Interviewer: One leucine on a target strand is touched by all three binding loops of our starting nanobody. It belongs to an (S)-ureidoglycine aminohydrolase cupin domain-containing protein from Oceanospirillales.

The target sequence, possibly a single domain, is: MSSTKIIDFKKSTVSPAVSVVDAERRISGAPEQSLQNIYAAESQKLLSGTWSSEIGKWSVDYSHRHEFCYLVHGHIVLTDEDGEESTFKAGDAFVIPVGFKGSWEVIEPVTKYYVIYNTP

The starting nanobody is: QVQLQESGGGLVQAGDSLRLSCAASGRDVSILVIGWFRQAPGKEREFVAGISVIDGSTHYADFVKGRFTISRDNVKNTVYLQMNSLKPEDTAVYYCAAGSTISARLRLEQVHYWGQGTQVTVSS

Here is the predicted structure of the unmutated complex.
């Protein structure tokens, strides 16, 4: 049996999935997004990888997950249901806890690293 | 490699409800959506509903009209299709499908894995 190995994102051969934000969720623009889900554990409960998006704004609902984000490039604004804005740029880290609803807005094209923990 | 195993099909009467289950086993990190297709005799396989394993978002075919609900149990790694207000035209083999797309709308060409299918028959 082989030992458990470190997963280096730079060496990943996982092909990115590319899609435009679904029309039902768009608030402005039609941003193309790219997702490379590099690591999955605990029956897809723990996920990690990279994600990028073009400029645009769309609605989000984190009813079943927590998400850690680190922005490699770009500039975004998250707005909650009360209209409170949180702004993040390259080099910033944040957590979107389960229960968050509102919007993601990409001001400058963004790339993030993520870790997702899916809850029941 | 992922294996998909459906259960919960059967014979019911119009207006009844039925819950299909799809148990997923194995590993493929490229799989981002699990969903359901159906195929009636003599017809092409058509998308019913999908759910993203990344963000939990869902998408439904237009003919569903709020009658079906897709959900996922992360602990059991199982996806459910709750089908309410069933009609005879819902009679089909229902297939669990897994594919690689960010959108919960899974297209046939994006499916990497199929289950064996489970028969749903709705009598009038």
């Amino acid at each position: 049996m082989s030992s458990t190995k470190i997963i280096d994102f730079k060496k990943s051969t996982v092909s990115p999935a590319v899609s435009v934000v679904d029309a039902e969720r768009r608030i402005s623009g039609a941003p193309e997004q790219s997702l490379q889900n590099i690591y999955a554990a605990e029956s897809q409960k723990l996920l990690s990888g990279t994600w990028s998006s073009e400029i645009g704004k769309w609605s989000v609902d984190y009813s079943h997950r927590h998400e850690f984000c680190y922005l490699v490039h770009g500039h975004i604004v998250l707005t909650d249901e009360d209209g409170e804005e949180s702004t993040f740029k390259a080099g910033d880290a944040f957590v979107i806890p389960v229960g968050f609803k509102g919007s993601w807005e990409v001001i400058e094209p963004v790339t993030k690293y993520y870790v997702i923990y899916n809850t029941p | 490699q992922v294996q998909l195993q459906e259960s919960g099909g059967g014979l019911v009467q119009a207006g009844d409800s039925l819950r299909l289950s799809c148990a997923a086993s194995g590993r493929d990190v490229s799989i981002l959506v699990i969903g359901w297709f159906r195929q009636a005799p003599g017809k092409e396989r058509e998308f019913v509903a999908g759910i993203s394993v990344i963000d939990g978002s869902t998408h439904y075919a237009d003919f569903v009209k709020g009658r079906f609900t897709i959900s996922r149990d992360n602990v059991k790694n199982t996806v459910y299709l709750q089908m309410n207000s069933l009609k005879p035209e819902d009679t089909a083999v229902y297939y669990c499908a897994a594919g690689s797309t960010i959108s919960a709308r899974l297209r046939l060409e994006q499916v990497h894995y199929w289950g064996q299918g489970t028969q749903v028959t709705v009598s009038s």

How do they meet?

Designer: Numbering each chain sequentially, without an antibody scheme, that leucine is Leu35. The binder's Leu32 in CDR1 and Ile54 in CDR2 rest against it and target Asn37, while Ile102 in CDR3 spans target Ala17 to Ser19 and Gln33 to Leu35. All structures and binding effects here are computed and would need confirming by experiment.

Interviewer: What does the opening round, p.Ile54Ala/p.Ser100Glu, do?

Designer: It ranks far worse than the start, with no reliable pose. Alanine removes most of the side chain that meets target Leu35 and Asn37, while glutamate puts a charge in CDR3 near target Ala17. Either could be responsible.

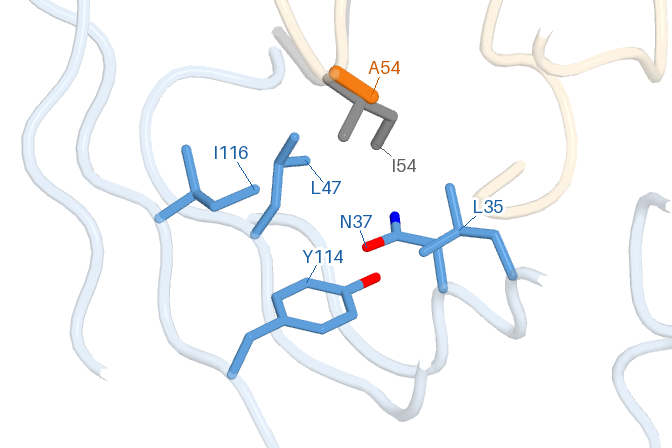
The edit p.Ile54Ala, old side chain gray and new orange, with target Leu35 and Asn37 among the blue residues. Dashes in these pictures mark polar contacts in a single prediction; the text goes by what most predictions agree on, which may be fewer bonds.

Interviewer: And p.Arg27Lys/p.Ile31Val/p.Ser100Pro?

Designer: That is predicted to weaken binding greatly. No convincing complex emerges, and the old contacts don't explain why: binder Arg27 has no lasting partner, while Ile31 and Ser100 only graze target Gln44 and Ala17.

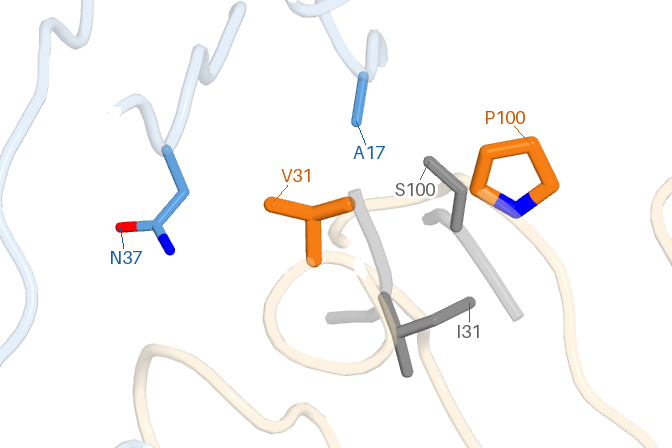
The edits p.Ile31Val/p.Ser100Pro with target Ala17 and Asn37.

Interviewer: What about p.Arg27Leu/p.Leu32Trp, both in CDR1?

Designer: The pair ranks worse. Leu27 reaches target Gln44, Trp32 adds target Ala17 to the leucine's partners, and binder Ile54 gains target Leu47. Extra contact brings no reward here, perhaps because the bulky indole fits less comfortably.

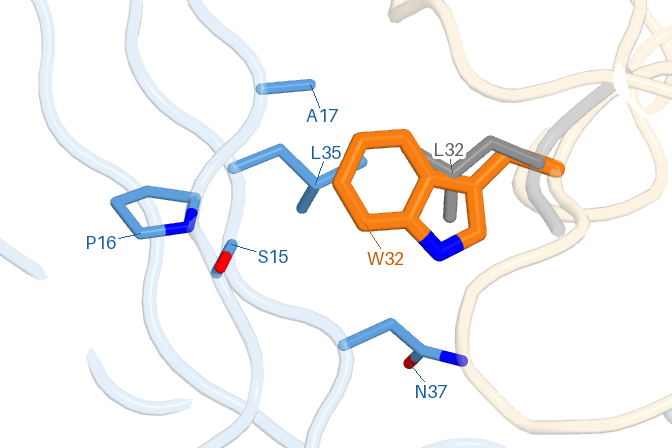
The edit p.Leu32Trp with target Ala17, Leu35 and Asn37.

Interviewer: How does p.Arg27Lys/p.Ile31Met/p.Ile54Thr fare?

Designer: Predicted binding is essentially unchanged, so the start stays. Lys27 remains unengaged, and Met31 makes a backbone hydrogen bond to target Gln44. The smaller, polar Thr54 keeps target Leu35, trades Asn37 for Leu47 and adds a backbone bond to Arg65. Gains and losses may cancel.

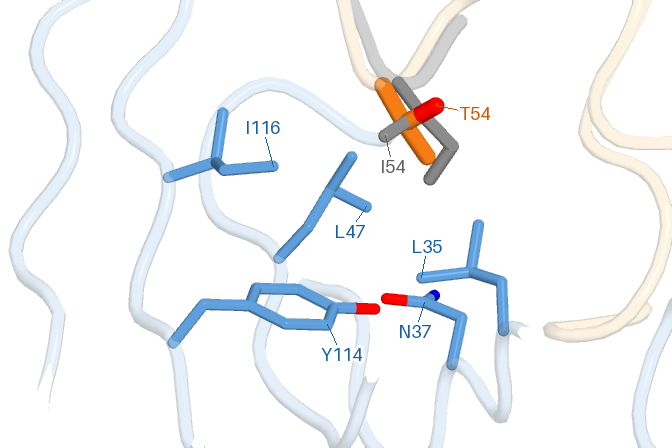
The edit p.Ile54Thr with target Leu35, Asn37 and Leu47.

Interviewer: And p.Val29Leu/p.Leu32Phe/p.Ile54Gly/p.Ser103Gly?

Designer: Together they are predicted to diminish binding sharply, leaving no dependable pose. The glycines remove Ile54's nonpolar surface and the Ser103 hydroxyl that bonds to target Asp22, while both CDR1 residues grow. Their effects can't be separated.

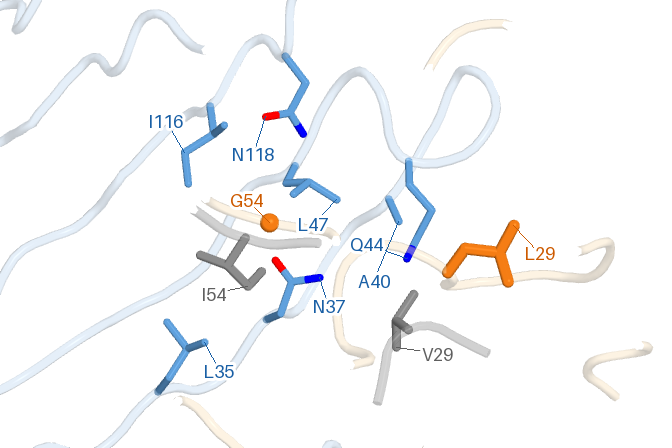
The edits p.Val29Leu/p.Ile54Gly laid onto the earlier design's pose, with target Leu35, Asn37 and Ala40.

Interviewer: What happens with p.Leu32His/p.Ser100Val?

Designer: It ranks much worse, and the binder's placement becomes uncertain. Polar histidine may cover target Leu35 less well than leucine does, though branched valine near target Ala17 could also contribute.

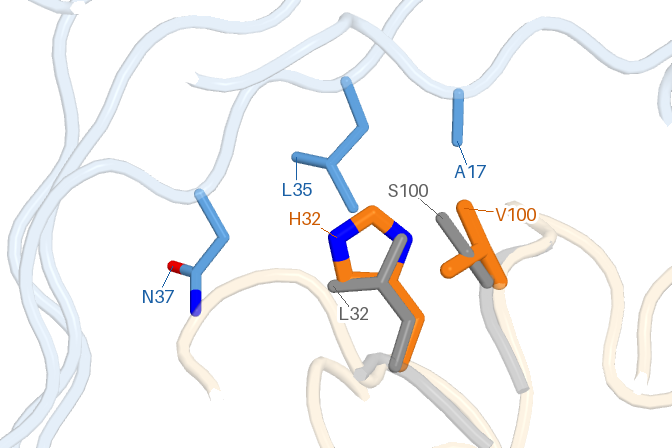
The edits p.Leu32His/p.Ser100Val with target Ala17, Leu35 and Asn37.

Interviewer: And p.Val29Pro/p.Ile102Leu?

Designer: This ranks about level with the start and isn't kept. Pro29 holds target Ile38 and Tyr39, loses Val14 and gains a backbone hydrogen bond to Asn37. Leu102, as large and nonpolar as isoleucine, keeps the same target patch apart from Ser34.

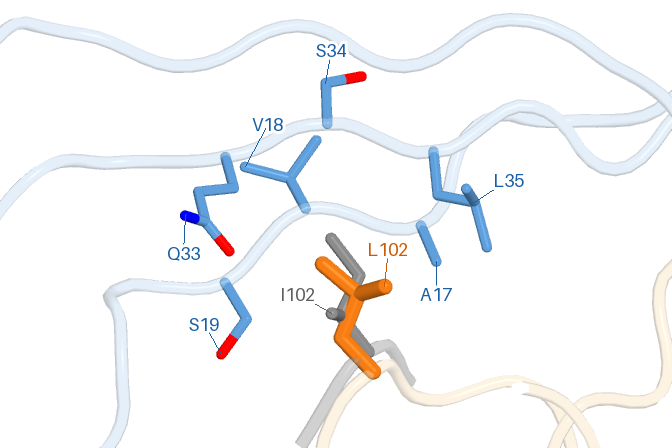
The edit p.Ile102Leu with target Ala17 to Ser19 and Gln33 to Leu35.

Interviewer: What of p.Leu32Asp/p.Val53Leu/p.Ile102Glu?

Designer: The set is predicted to weaken binding severely. No trustworthy pose remains to show whether position 53 in CDR2 keeps its backbone bond to target Asn118. Both acids replace residues covering target Leu35, and burying charge there is probably costly.

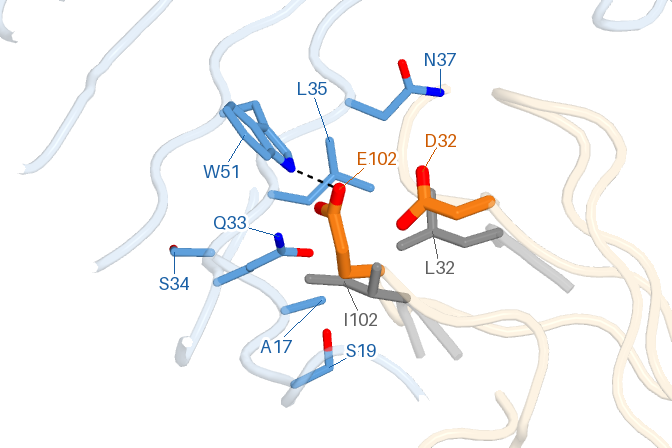
The edits p.Leu32Asp/p.Ile102Glu with target Ala17, Leu35 and Asn37.

Interviewer: And p.Leu32Phe/p.Ser100Asp?

Designer: It too ranks far worse, without a settled pose. A rigid ring may not fit where leucine meets target Leu35 and Asn37, or aspartate may be unwelcome beside target Ala17.

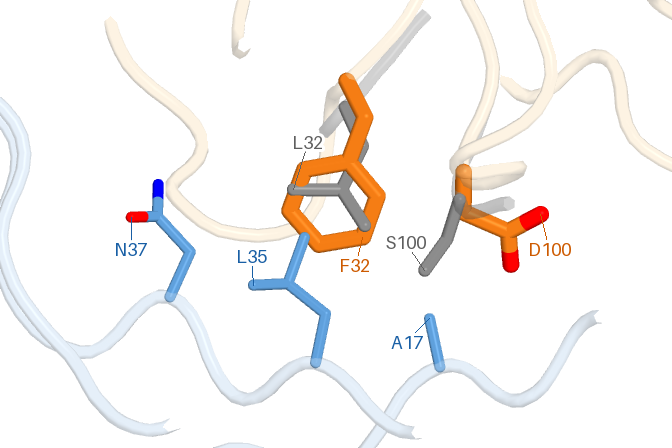
The edits p.Leu32Phe/p.Ser100Asp with target Ala17, Leu35 and Asn37.

Interviewer: How about p.Val29Ile/p.Ile31Leu/p.Val53Ile/p.His59Asn?

Designer: This is predicted to boost binding and becomes the running best. Ile29, a carbon larger than valine, keeps target Val14, Ile38 and Tyr39 and adds Asn37 and Ala40. Leu31 leaves target Gln44, Ile53 loses the bond to target Asn118, and Asn59 in CDR2 merely brushes target Asp22 and Glu24. Fuller packing at 29 is a plausible cause, but it isn't isolated.

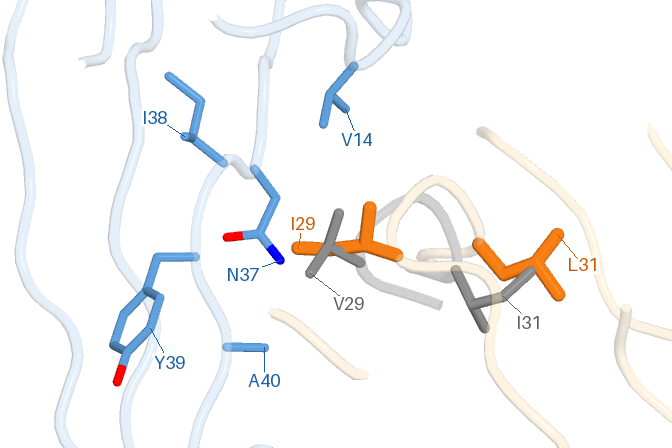
The edits p.Val29Ile/p.Ile31Leu with target Val14 and Asn37 to Ala40.

Interviewer: From there, what does p.Ile29Ser/p.Leu32Pro/p.Ala104Lys do?

Designer: It ranks far worse, with no credible pose. Serine gives up nonpolar bulk against target Ile38 and Tyr39, and proline may distort CDR1 beside target Leu35. Any attraction between CDR3's new lysine and target Asp22 apparently can't compensate.

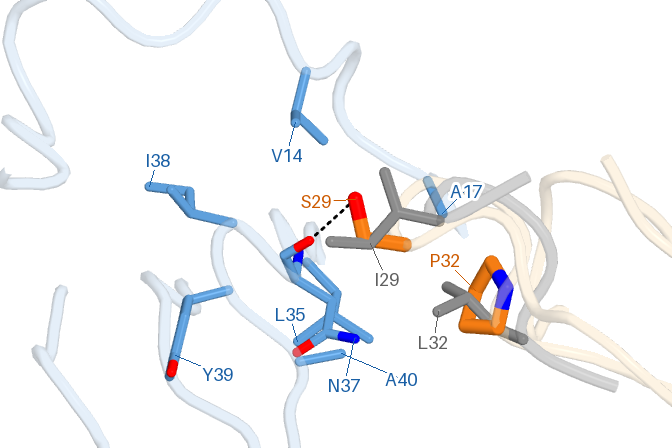
The edits p.Ile29Ser/p.Leu32Pro with target Leu35, Ile38 and Tyr39.

Interviewer: And p.Arg27Asn/p.Asp55Trp?

Designer: Those are predicted to diminish binding. Asn27 stays unengaged, while Trp55 in CDR2 keeps its contacts with target Arg65 and adds Leu35, Trp51 and Ile116. Losing a negative charge near that arginine may outweigh the added packing.

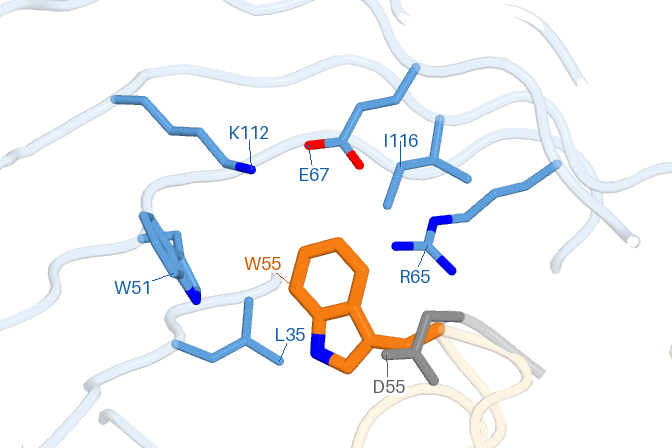
The edit p.Asp55Trp with target Leu35, Trp51, Arg65 and Ile116.

Interviewer: What comes of p.Arg27Lys/p.Ile29Phe/p.Ile54Leu?

Designer: That round ranks worse. Phe29 retains only target Ala40, suggesting the ring fits poorly. Leu54 keeps target Leu35, swaps Asn37 for Ile116 and gains a backbone bond to Arg65. Target Ser19 loses binder Ile102 but gains a backbone bond from binder Ser103, and Lys27 stays free.

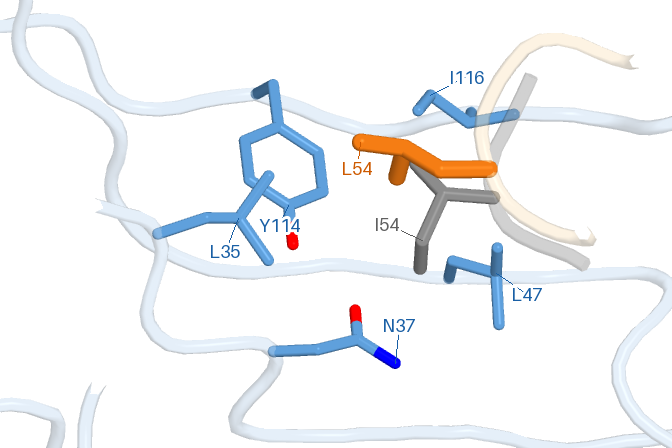
The edit p.Ile54Leu with target Leu35, Asn37 and Ile116.

Interviewer: And p.Leu31Ile/p.Ile54Tyr/p.Ile102Leu?

Designer: They are predicted to strengthen binding, and all carry forward. Tyr54 keeps target Leu35, leaves Asn37, nestles against Trp51, Tyr114 and Ile116, and hydrogen-bonds to Lys112. A ring tipped with a hydroxyl suits such an aromatic patch with a lysine alongside. Leu102 keeps the same partners and the restored Ile31 only skims target Gln44, so tyrosine is the likeliest contributor, though it doesn't come alone.

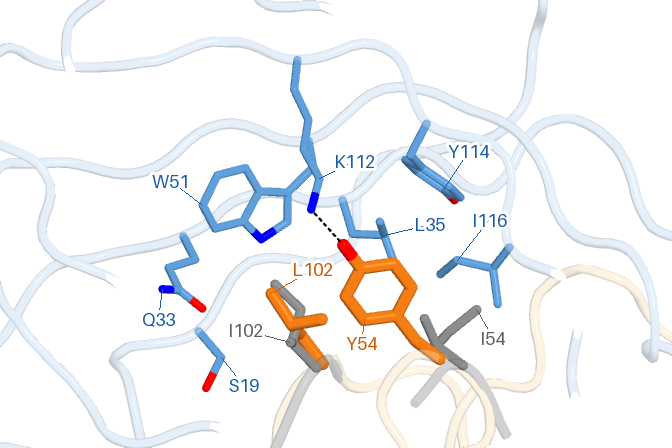
The edits p.Ile54Tyr/p.Ile102Leu with target Leu35, Trp51, Lys112, Tyr114 and Ile116.

Interviewer: What about p.Arg27Ser/p.Ser100Pro?

Designer: The pair ranks better and gives the new running best. The contacts don't say why: Ser27 has no stable partner, and Pro100 grazes target Ala17 as serine does. Proline might steady CDR3, but it also appears in the much poorer second round, so any benefit would depend on the surrounding sequence.

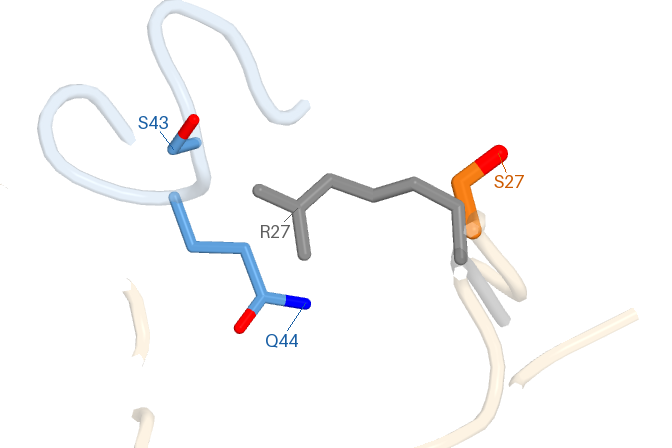
The edit p.Arg27Ser with target Ser43 and Gln44.

Interviewer: And p.Leu32Ile/p.Tyr54Ile/p.Asn59His/p.Gln110Arg?

Designer: That is predicted to weaken binding greatly. Ile54 falls back to target Leu35 and Asn37, giving up the aromatic patch and the Lys112 bond, while Ile32 loses target Asn37. His59 only brushes target Glu24, and position 110 in CDR3 stays unengaged, so suspicion falls on 32 and 54.

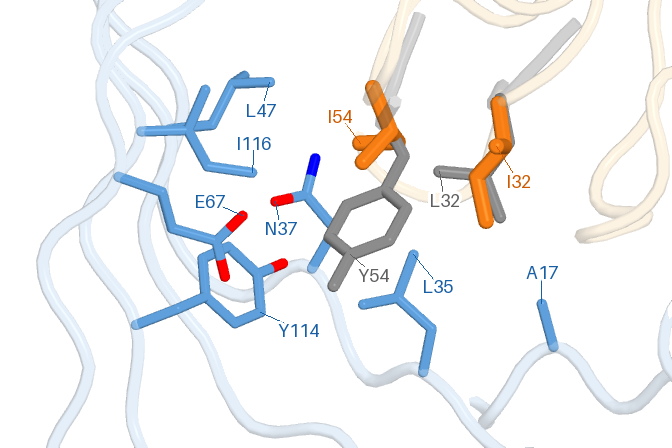
The edits p.Leu32Ile/p.Tyr54Ile with target Leu35, Asn37, Tyr114 and Ile116.

Interviewer: How does p.Ile53Asn/p.Tyr54Ile compare?

Designer: It ranks worse. Ile53 rests against target Gln44 in the running best, whereas Asn53 hardly reaches it. Ile54 again lacks tyrosine's reach to target Trp51 and Lys112, and both losses may matter.

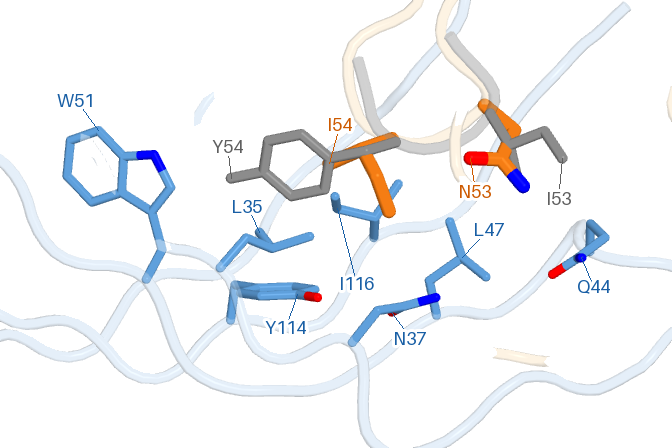
The edits p.Ile53Asn/p.Tyr54Ile with target Leu35, Gln44, Trp51 and Tyr114.

Interviewer: And p.Ile29Val/p.Tyr54Ile/p.Asp55Glu/p.His112Asp?

Designer: These are predicted to diminish binding. The longer Glu55 keeps the backbone bond to target Arg65 and forms a salt bridge with Arg25. However, tyrosine's extra contacts vanish, Val29 loses target Ala40 while gaining a backbone bond to Asn37, and binder Leu102 loses target Ala17. The binder's Asp112 in CDR3 has no regular partner. The salt bridge seems insufficient to offset the losses.

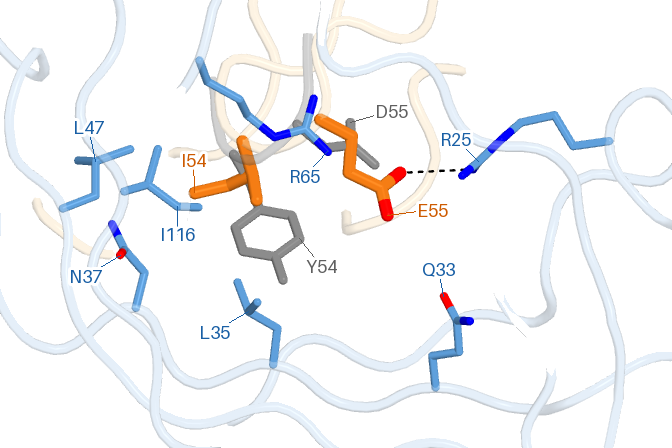
The edits p.Tyr54Ile/p.Asp55Glu with target Arg25, Leu35, Asn37 and Arg65.

Interviewer: Which design is best overall?

Designer: The one carrying p.Arg27Ser/p.Val29Ile/p.Val53Ile/p.Ile54Tyr/p.His59Asn/p.Ser100Pro/p.Ile102Leu. It ranks far better than the start, with moderate confidence in its predicted interface.

Its sequence is: QVQLQESGGGLVQAGDSLRLSCAASGSDISILVIGWFRQAPGKEREFVAGISIYDGSTNYADFVKGRFTISRDNVKNTVYLQMNSLKPEDTAVYYCAAGPTLSARLRLEQVHYWGQGTQVTVSS

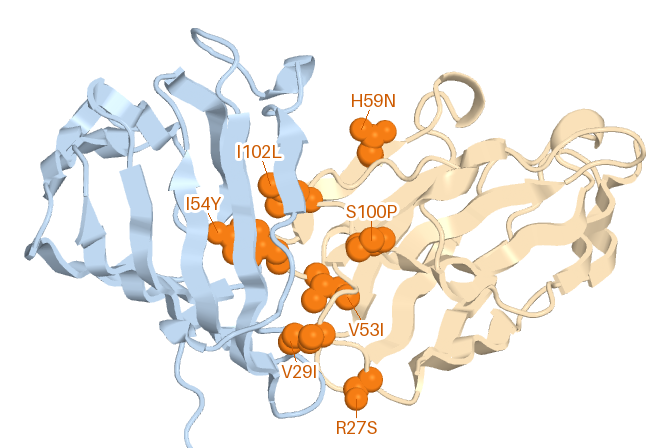
The whole final complex, target pale blue and binder pale orange, with side chains that differ from the start as orange spheres.

Interviewer: So what does this target want from a binder?

Designer: The predictions favor nonpolar cover for target Leu35 from all three loops: leucine at 32, leucine or isoleucine at 102, and tyrosine at 54, which also reaches target Trp51, Tyr114, Ile116 and Lys112. They favor a medium aliphatic side chain at 29 against target Ile38 to Ala40, with isoleucine at 53 beside target Gln44. Around these, binder Asp55, Ser103 and framework Asn74 hydrogen-bond to target Arg65, Asp22 and Thr119, respectively.

Although the edits come in groups, every variant replacing Leu32 ranks worse, as does every one removing Tyr54. The predictions also discourage acids at 100 or 102, tiny residues at 54, serine or phenylalanine at 29, and tryptophan at 32 or 55, even though it touches more of the target.